Interviewer: The binder covers a mostly helical surface of a tail assembly chaperone, lined with arginine, asparagine and alanine.

The target is MTTETPNEALDLDAWLDGAHRAERSVTLYARADLLADIDQLEAKLRQVVEVPDEDRSYADGPAGADIQQDIDDLYVKLDASKLVVRVTSLEDTEYNEIVEQTKKDLKDEANAAAKKARDEAREKCRRLEITAANDVNAFIRPAANAAAEAVIEREVSIRTIAAATVSPKMSVEQVRKLYSKIGDAQVALLSQAYSRASLEAPQVTVPKSSKPSQAGTGTTSS

The starting minibinder is SLSEEEKEFLKGYDEELVEIYIKYKESGDIEQFKESIKELFKDSDDWYEYEMILDEFIDFMDEIRR

Computed backbone of the complex, before any changes:
Amino acid sequence: MTTETPNEALDLDAWLDGAHRAERSVTLYARADLLADIDQLEAKLRQVVEVPDEDRSYADGPAGADIQQDIDDLYVKLDASKLVVRVTSLEDTEYNEIVEQTKKDLKDEANAAAKKARDEAREKCRRLEITAANDVNAFIRPAANAAAEAVIEREVSIRTIAAATVSPKMSVEQVRKLYSKIGDAQVALLSQAYSRASLEAPQVTVPKSSKPSQAGTGTTSS
Amino acid sequence: SLSEEEKEFLKGYDEELVEIYIKYKESGDIEQFKESIKELFKDSDDWYEYEMILDEFIDFMDEIRR
């Protein structure tokens, strides 16, 4: 008996009790440095494959296979270095509390960064011969504000990710260490996953009942 | 009274700050000036504005004194 469950049987409380916020995943790599080595070897492989037979001296058959093996070995190392991070969204009140607490915790650090930026911007004013007090102040204020905001925003991001991560569970200190190790490009991928979990409406596409590798089967409708 | 240089500088500030500066000009009391600015910003969410505004006034006052 196929079940076409009617909506009039919906128990809203049960539905609500089972509801979960959207989650997004991102894959991070501890050894993303290996991608440069792979690219270099792939370029060498193309050169070996494209060498015409007209060379006077010719010693190349095993070189292509050796290069491919080195590439494969690097992909194994790269894959072994992966970490899949699954994040959800935070409620607005939880996020706002992180912001407020971070501003309190890092007041002195943000102020010191703003002061340093003011001092550097003032030196630039002297070099640029900007001398009128209001012009000097207009030059300095954005630099000071940006420096203070950057200190706060980085820590807010760290604390937000620690709170929002479903798996693996990470402390604030572990996320801070992660941020210091993987580089800004991968940090941005993690931040984007959080943003998608928080801000994008779910895009539900029901996959067709399929066997593996359905691509290429006359998918054009008719 | 305020010089033309002081008038131009003070155009960048709200009346409350201008009033605090004028009181400082009359009294010569730099500590009262600092405290008045601190009190003005005591409830501000952007606590670093106090220090930036204070620095701007102190720098200006040092400049006009040579």

How do they meet?

Designer: Every structure and binding verdict here is computed, not measured. Residues numbered above 100 are the target's, and the rest are the binder's. On the binder's fourth helix, Asp55, Glu56 and Asp59 form salt bridges with Arg118, Arg141 and Arg122, respectively. Trp47, Tyr48, Glu51 and Met52 add packing, while the first helix hydrogen-bonds to Asn134 at Glu8.

Interviewer: What happens with aspartate in place of Glu51, glycine in place of Glu56 and tyrosine in place of Glu63?

Designer: This round comes out behind in the prediction, with no reliable placement. Glu51 lay against Asn111, and Glu63 had no stable partner. Glycine removes the charge that paired with Arg141 and may loosen the helix.

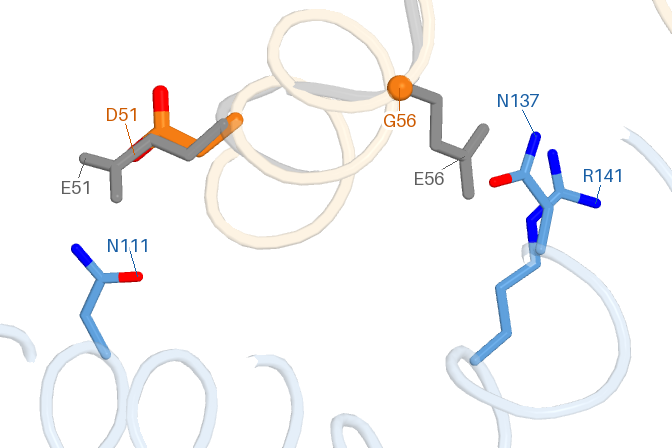
Aspartate in place of Glu51 and glycine in place of Glu56, overlaid on the earlier pose near Asn111, Asn137 and Arg141, with old side chains gray, new ones orange and target residues blue. The close-ups each come from a single predicted structure, whose polar contacts are dashed; the text counts only contacts that most of the models share.

Interviewer: And histidine in place of Phe9, with serine in place of Gly12?

Designer: The pair is predicted to impair binding, leaving the docking uncertain. Both original residues only graze the target around Asn134, so contacts explain little.

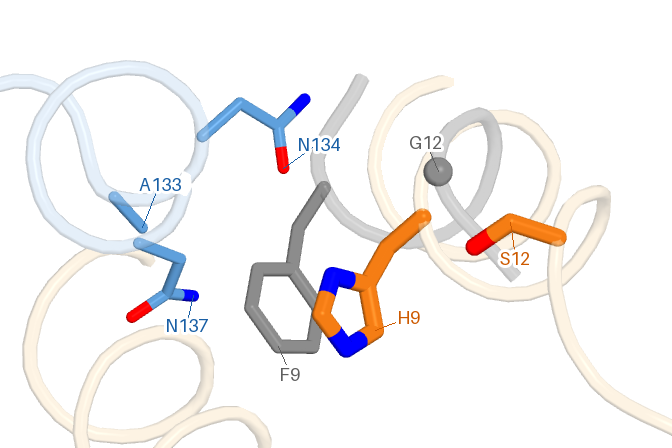
Histidine in place of Phe9 and serine in place of Gly12, near Ala133, Asn134 and Asn137.

Interviewer: What about histidine in place of Tyr48 and glutamine in place of Met52?

Designer: The prediction is about level, so neither is kept. Histidine trades packing against Ala148 for a hydrogen bond to Asn145, while glutamine rests on Arg141 as methionine did.

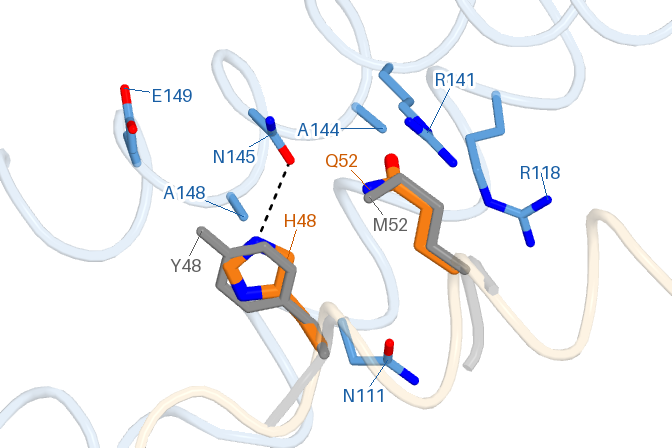
Histidine in place of Tyr48 and glutamine in place of Met52, near Arg141, Asn145 and Ala148.

Interviewer: Valine in place of Tyr13, and arginine in place of Tyr48?

Designer: That is computed to be unfavorable, and no clear pose emerges. Tyr13 brushed Asn137 and Arg141, and Tyr48 covered Ala148, a nonpolar spot that may suit arginine poorly.

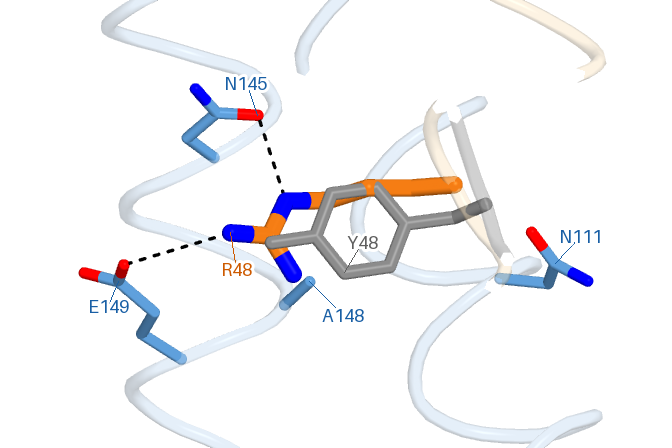
Arginine in place of Tyr48, near Asn145, Ala148 and Glu149.

Interviewer: How about threonine in place of Phe9 and asparagine in place of Tyr13?

Designer: The modelled interface deteriorates, and its geometry becomes doubtful. Both rings touched the target only lightly, so perhaps they support the binder's own shape.

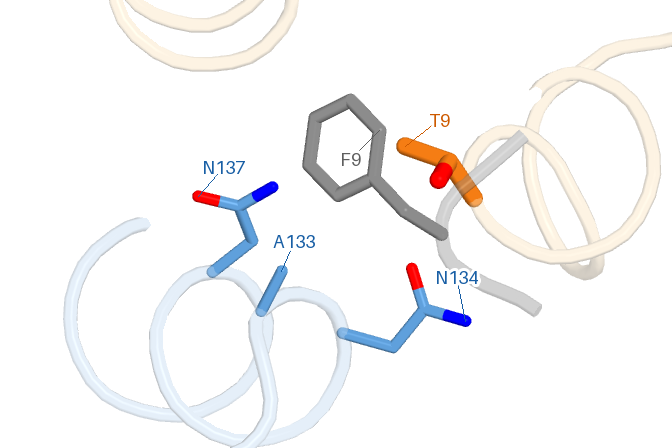
Threonine in place of Phe9, near Ala133, Asn134 and Asn137.

Interviewer: Glutamate in place of Lys23, with glutamine in place of Met52?

Designer: Predicted binding is essentially unchanged, and the starting design remains the current lead. Position 23 has no lasting target contact either way. Gln52 stays against Arg141 and adds a hydrogen bond to Asn145, without evident benefit.

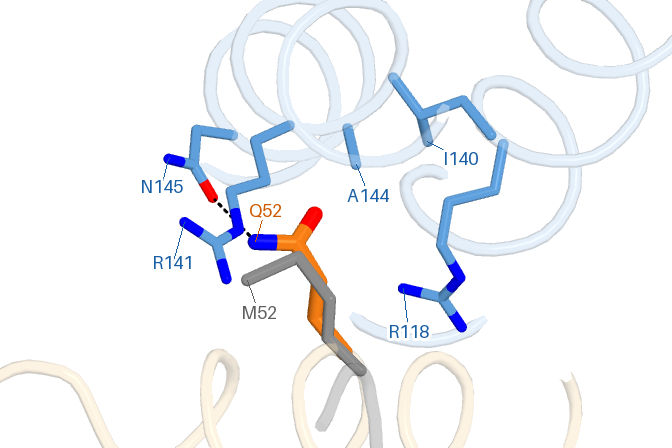
Glutamine in place of Met52, near Arg141 and Asn145.

Interviewer: What of isoleucine in place of Phe9, tyrosine in place of Met52 and asparagine in place of Asp55?

Designer: Together they are predicted to diminish binding, with no dependable pose. Asparagine lacks the charge that paired with Arg118, and tyrosine may crowd Arg141, but the effects cannot be separated.

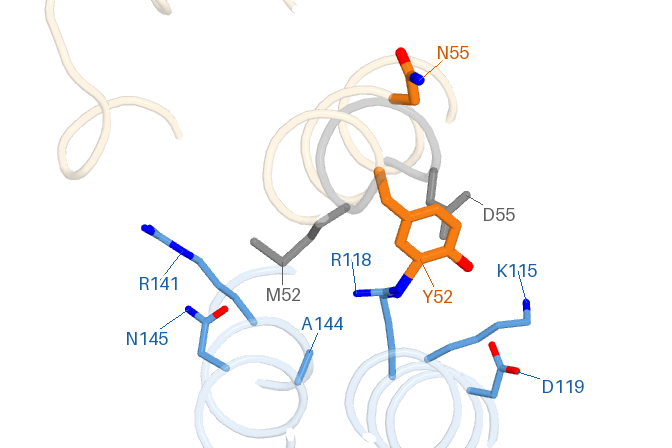
Tyrosine in place of Met52 and asparagine in place of Asp55, near Arg118 and Arg141.

Interviewer: Glutamine in place of Glu51, tyrosine in place of Glu56 and methionine in place of Asp59?

Designer: This variant falls behind in the prediction and cannot be placed with confidence. Each change removes an acid, including the partners of Arg141 and Arg122, which suggests that this positive patch needs negative charge opposite it.

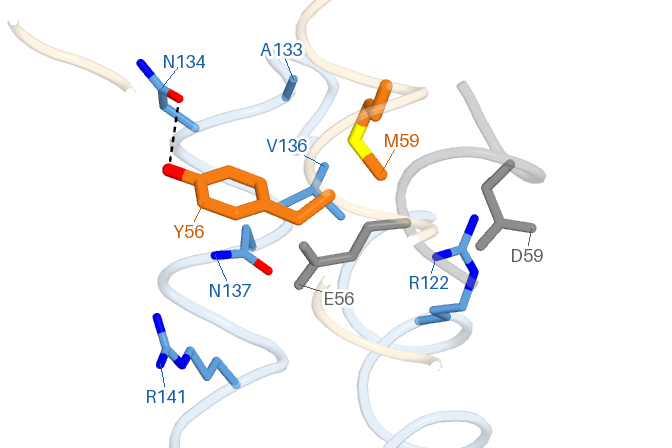
Tyrosine in place of Glu56 and methionine in place of Asp59, near Arg122, Asn137 and Arg141.

Interviewer: And leucine in place of Phe9, valine in place of Ile53 and phenylalanine in place of Glu63?

Designer: The combination is computed to be unfavorable, its docking unresolved. Phe9 made only glancing contact and the others nothing steady, so the cause is unclear.

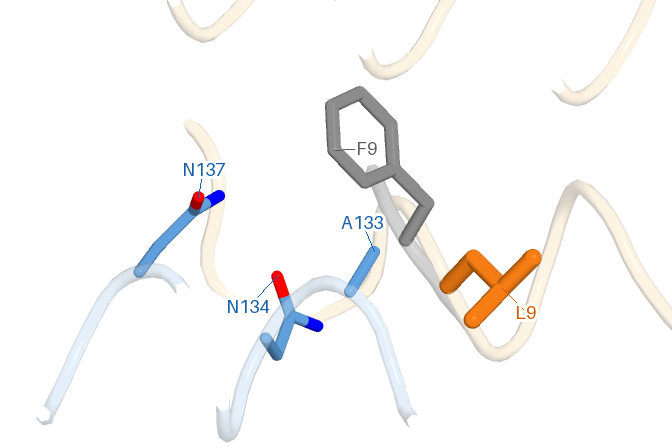
Leucine in place of Phe9, overlaid on the earlier pose near Ala133, Asn134 and Asn137.

Interviewer: What about valine in place of Trp47 and lysine in place of Glu63?

Designer: They are predicted to improve binding, and both enter the current lead. Tryptophan lay across Lys107, Ala110 and Asn111, whereas valine keeps only Lys107. Lys63 now skims Thr131 and Ala133. A smaller loop residue may let the binder settle better, though neither change is isolated.

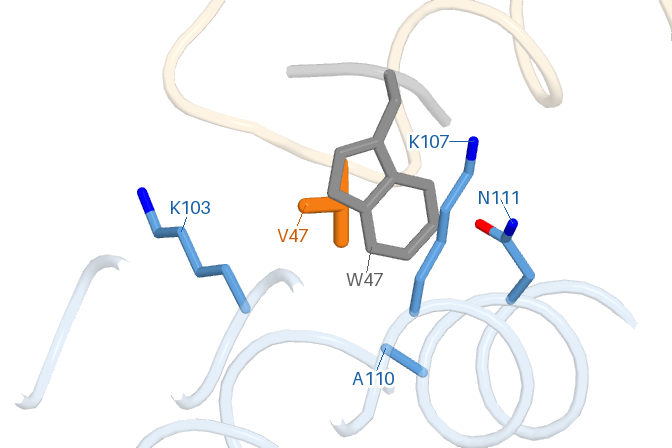
Valine in place of Trp47, near Lys107, Ala110 and Asn111.

Interviewer: Tyrosine in place of Glu8, with glutamate in place of Asp46?

Designer: The modelled interface deteriorates against the current lead, with no trustworthy pose. Asp46 only grazed Lys103, and Glu8's hydrogen bond to Asn134 involved backbone, so neither contact readily explains it.

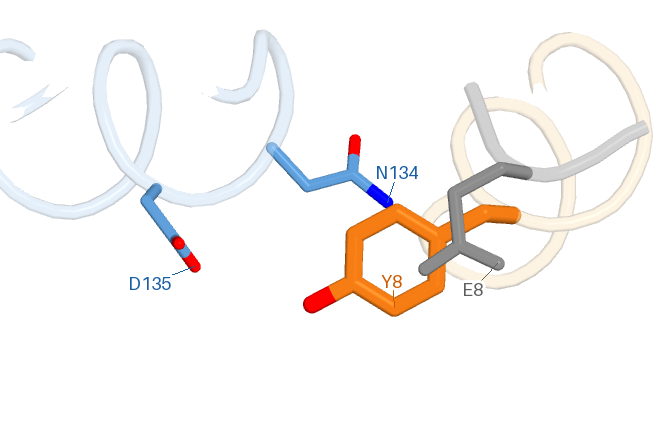
Tyrosine in place of Glu8, near Asn134 and Asp135.

Interviewer: How do asparagine in place of Gly12 and glutamine in place of Met52 fare?

Designer: They come out ahead in the prediction and are carried forward. Asn12 hydrogen-bonds to Asn134, which glycine scarcely reached. Gln52 exchanges packing against Arg118 and Arg141 for a hydrogen bond to Asn145, and Val47 gains a backbone hydrogen bond to Asn111. Amides pair well, being both donors and acceptors. Since earlier rounds with Gln52 were level, Asn12 or the combination may be responsible.

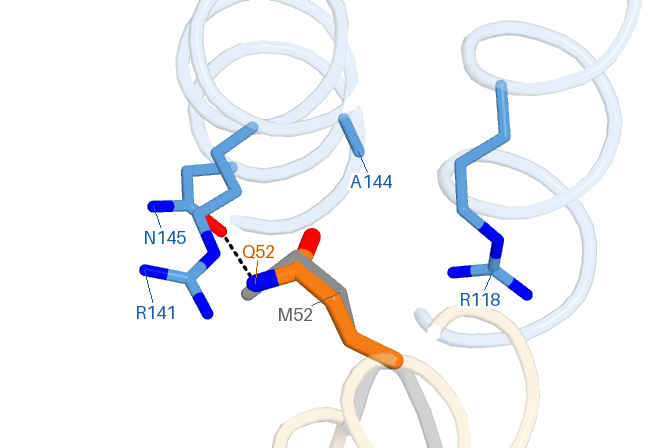
Glutamine in place of Met52, near Arg118, Arg141 and Asn145.

Interviewer: Valine in place of Asn12, isoleucine in place of Tyr13 and isoleucine in place of Gln52?

Designer: These are predicted to diminish binding sharply, leaving no convincing arrangement. The replaced residues hydrogen-bonded to Asn134, Asn137 and Asn145, respectively. Hydrocarbon side chains cannot, which probably explains the loss.

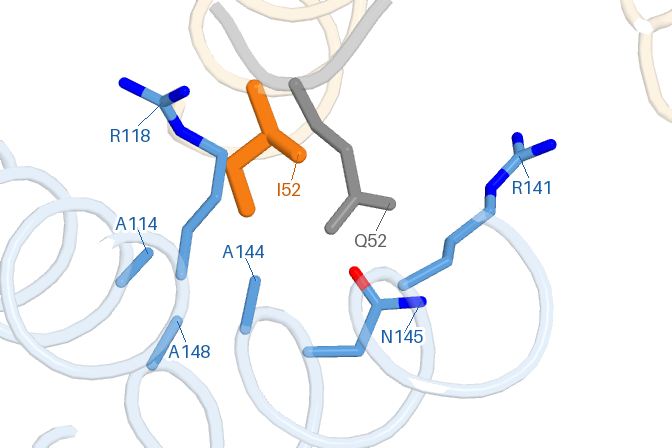
Isoleucine in place of Gln52, near Arg141 and Asn145.

Interviewer: And aspartate in place of Ser36, lysine in place of Asp46 and tryptophan in place of Tyr48?

Designer: The modelled interface improves greatly, and all three are kept. Tyr48 lay against Asn145 and Ala148 and hydrogen-bonded to Glu149. Tryptophan's broader ring covers those residues, reaches Asn111 and Ala114, and hydrogen-bonds to Asn145 instead. Asn111 gains a hydrogen bond with Glu51 and loses its bond with Val47. Lys46 merely brushes Asn145 and Asp36 has no steady partner, so tryptophan is the likeliest contributor, though it is not tested alone.

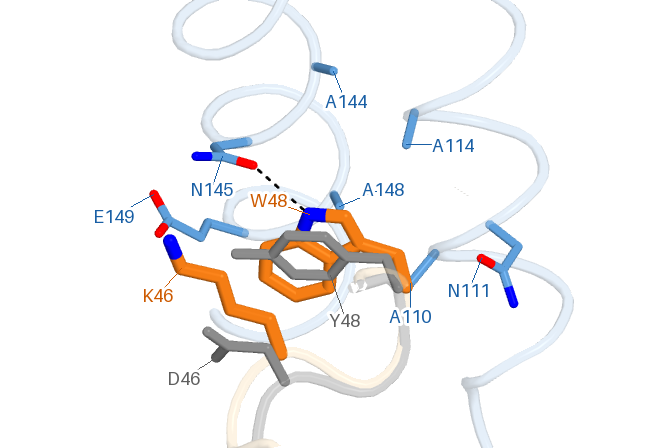
Tryptophan in place of Tyr48 and lysine in place of Asp46, near Asn111, Ala114, Asn145, Ala148 and Glu149.

Interviewer: What about tyrosine in place of Val47, asparagine in place of Trp48 and glycine in place of Asp59?

Designer: That comes out far behind in the prediction. Tyr47 keeps Lys103 but leaves Lys107 for Ala148 and Ile152. Asn48 hydrogen-bonds to Arg118, yet retains only Ala114 from tryptophan's footprint, and glycine forfeits the salt bridge to Arg122. The hydrogen bonds from Asp45 to Lys103 and from Gln52 to Asn145 also go, as Gln52 shifts onto Arg141. Lost packing and charge pairing probably both matter.

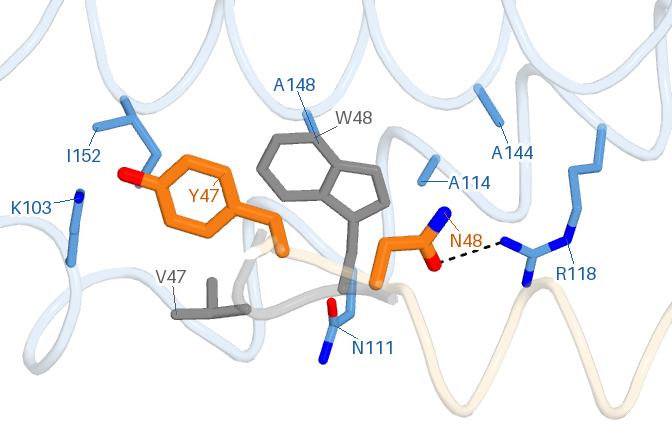
Asparagine in place of Trp48 and tyrosine in place of Val47, near Lys103, Ala114, Arg118, Ala148 and Ile152.

Interviewer: Histidine in place of Gln52, with glutamine in place of both Ile53 and Glu56?

Designer: This is computed to be strongly unfavorable, without a credible pose. Ile53 hardly met Arg141, so disrupting Gln52's bond to Asn145 and Glu56's salt bridge to Arg141 seems the likelier cause.

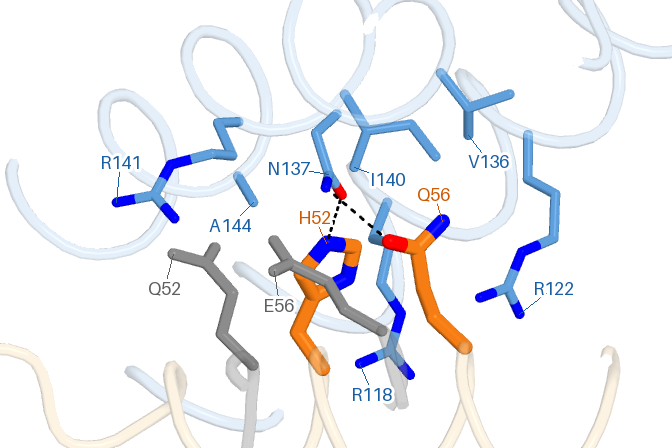
Histidine in place of Gln52 and glutamine in place of Glu56, near Arg118, Asn137 and Arg141.

Interviewer: And alanine in place of Phe9, with leucine in place of Val47?

Designer: They are predicted to impair binding severely, and the placement becomes uncertain. In the current lead, Phe9 rests on Ala133, and Val47 on Lys103 and Lys107. Alanine may leave a gap, while leucine may fit the loop poorly.

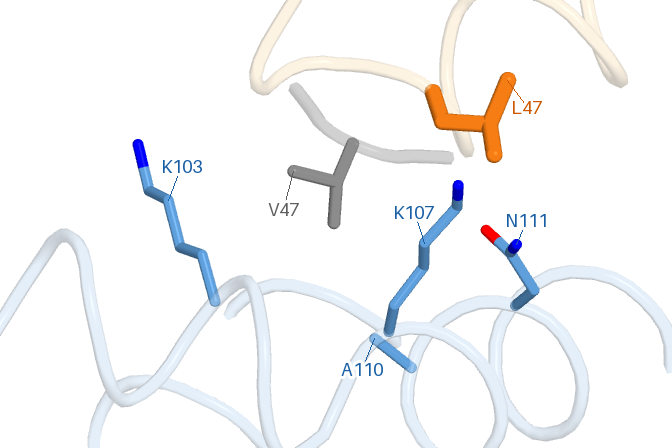
Leucine in place of Val47, near Lys103 and Lys107.

Interviewer: Which design is best overall?

Designer: The one carrying Asn12, Asp36, Lys46, Val47, Trp48, Gln52 and Lys63. It is far ahead of the start in the prediction, with a confidently modelled interface.

Its sequence is SLSEEEKEFLKNYDEELVEIYIKYKESGDIEQFKEDIKELFKDSDKVWEYEQILDEFIDFMDKIRR

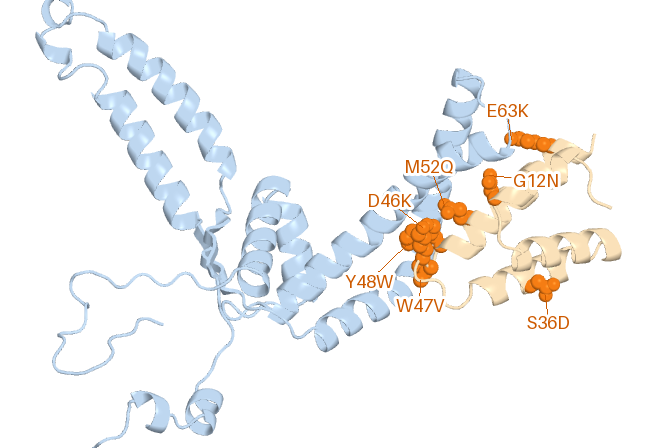
The whole final complex, with the target pale blue, the binder pale orange and side chains that differ from the start as orange spheres.

Interviewer: So what does this target want from a binder?

Designer: The predictions favor acids at binder positions 55, 56 and 59, facing Arg118, Arg141 and Arg122. They favor a broad aromatic at 48, spanning Ala114 and Ala148, beside a compact valine at 47. The target's asparagines take hydrogen bonds from Asn12, Tyr13, Glu51 and Gln52, while Phe9 covers Ala133, and backbone hydrogen bonds at Glu8 and Asp45 complete the interface.

Because the changes come in groups, individual preferences remain inferences. Still, the predictions argue against neutralizing those acids, making the hydrogen-bonding side chains nonpolar, putting a small residue at 48 or replacing Phe9.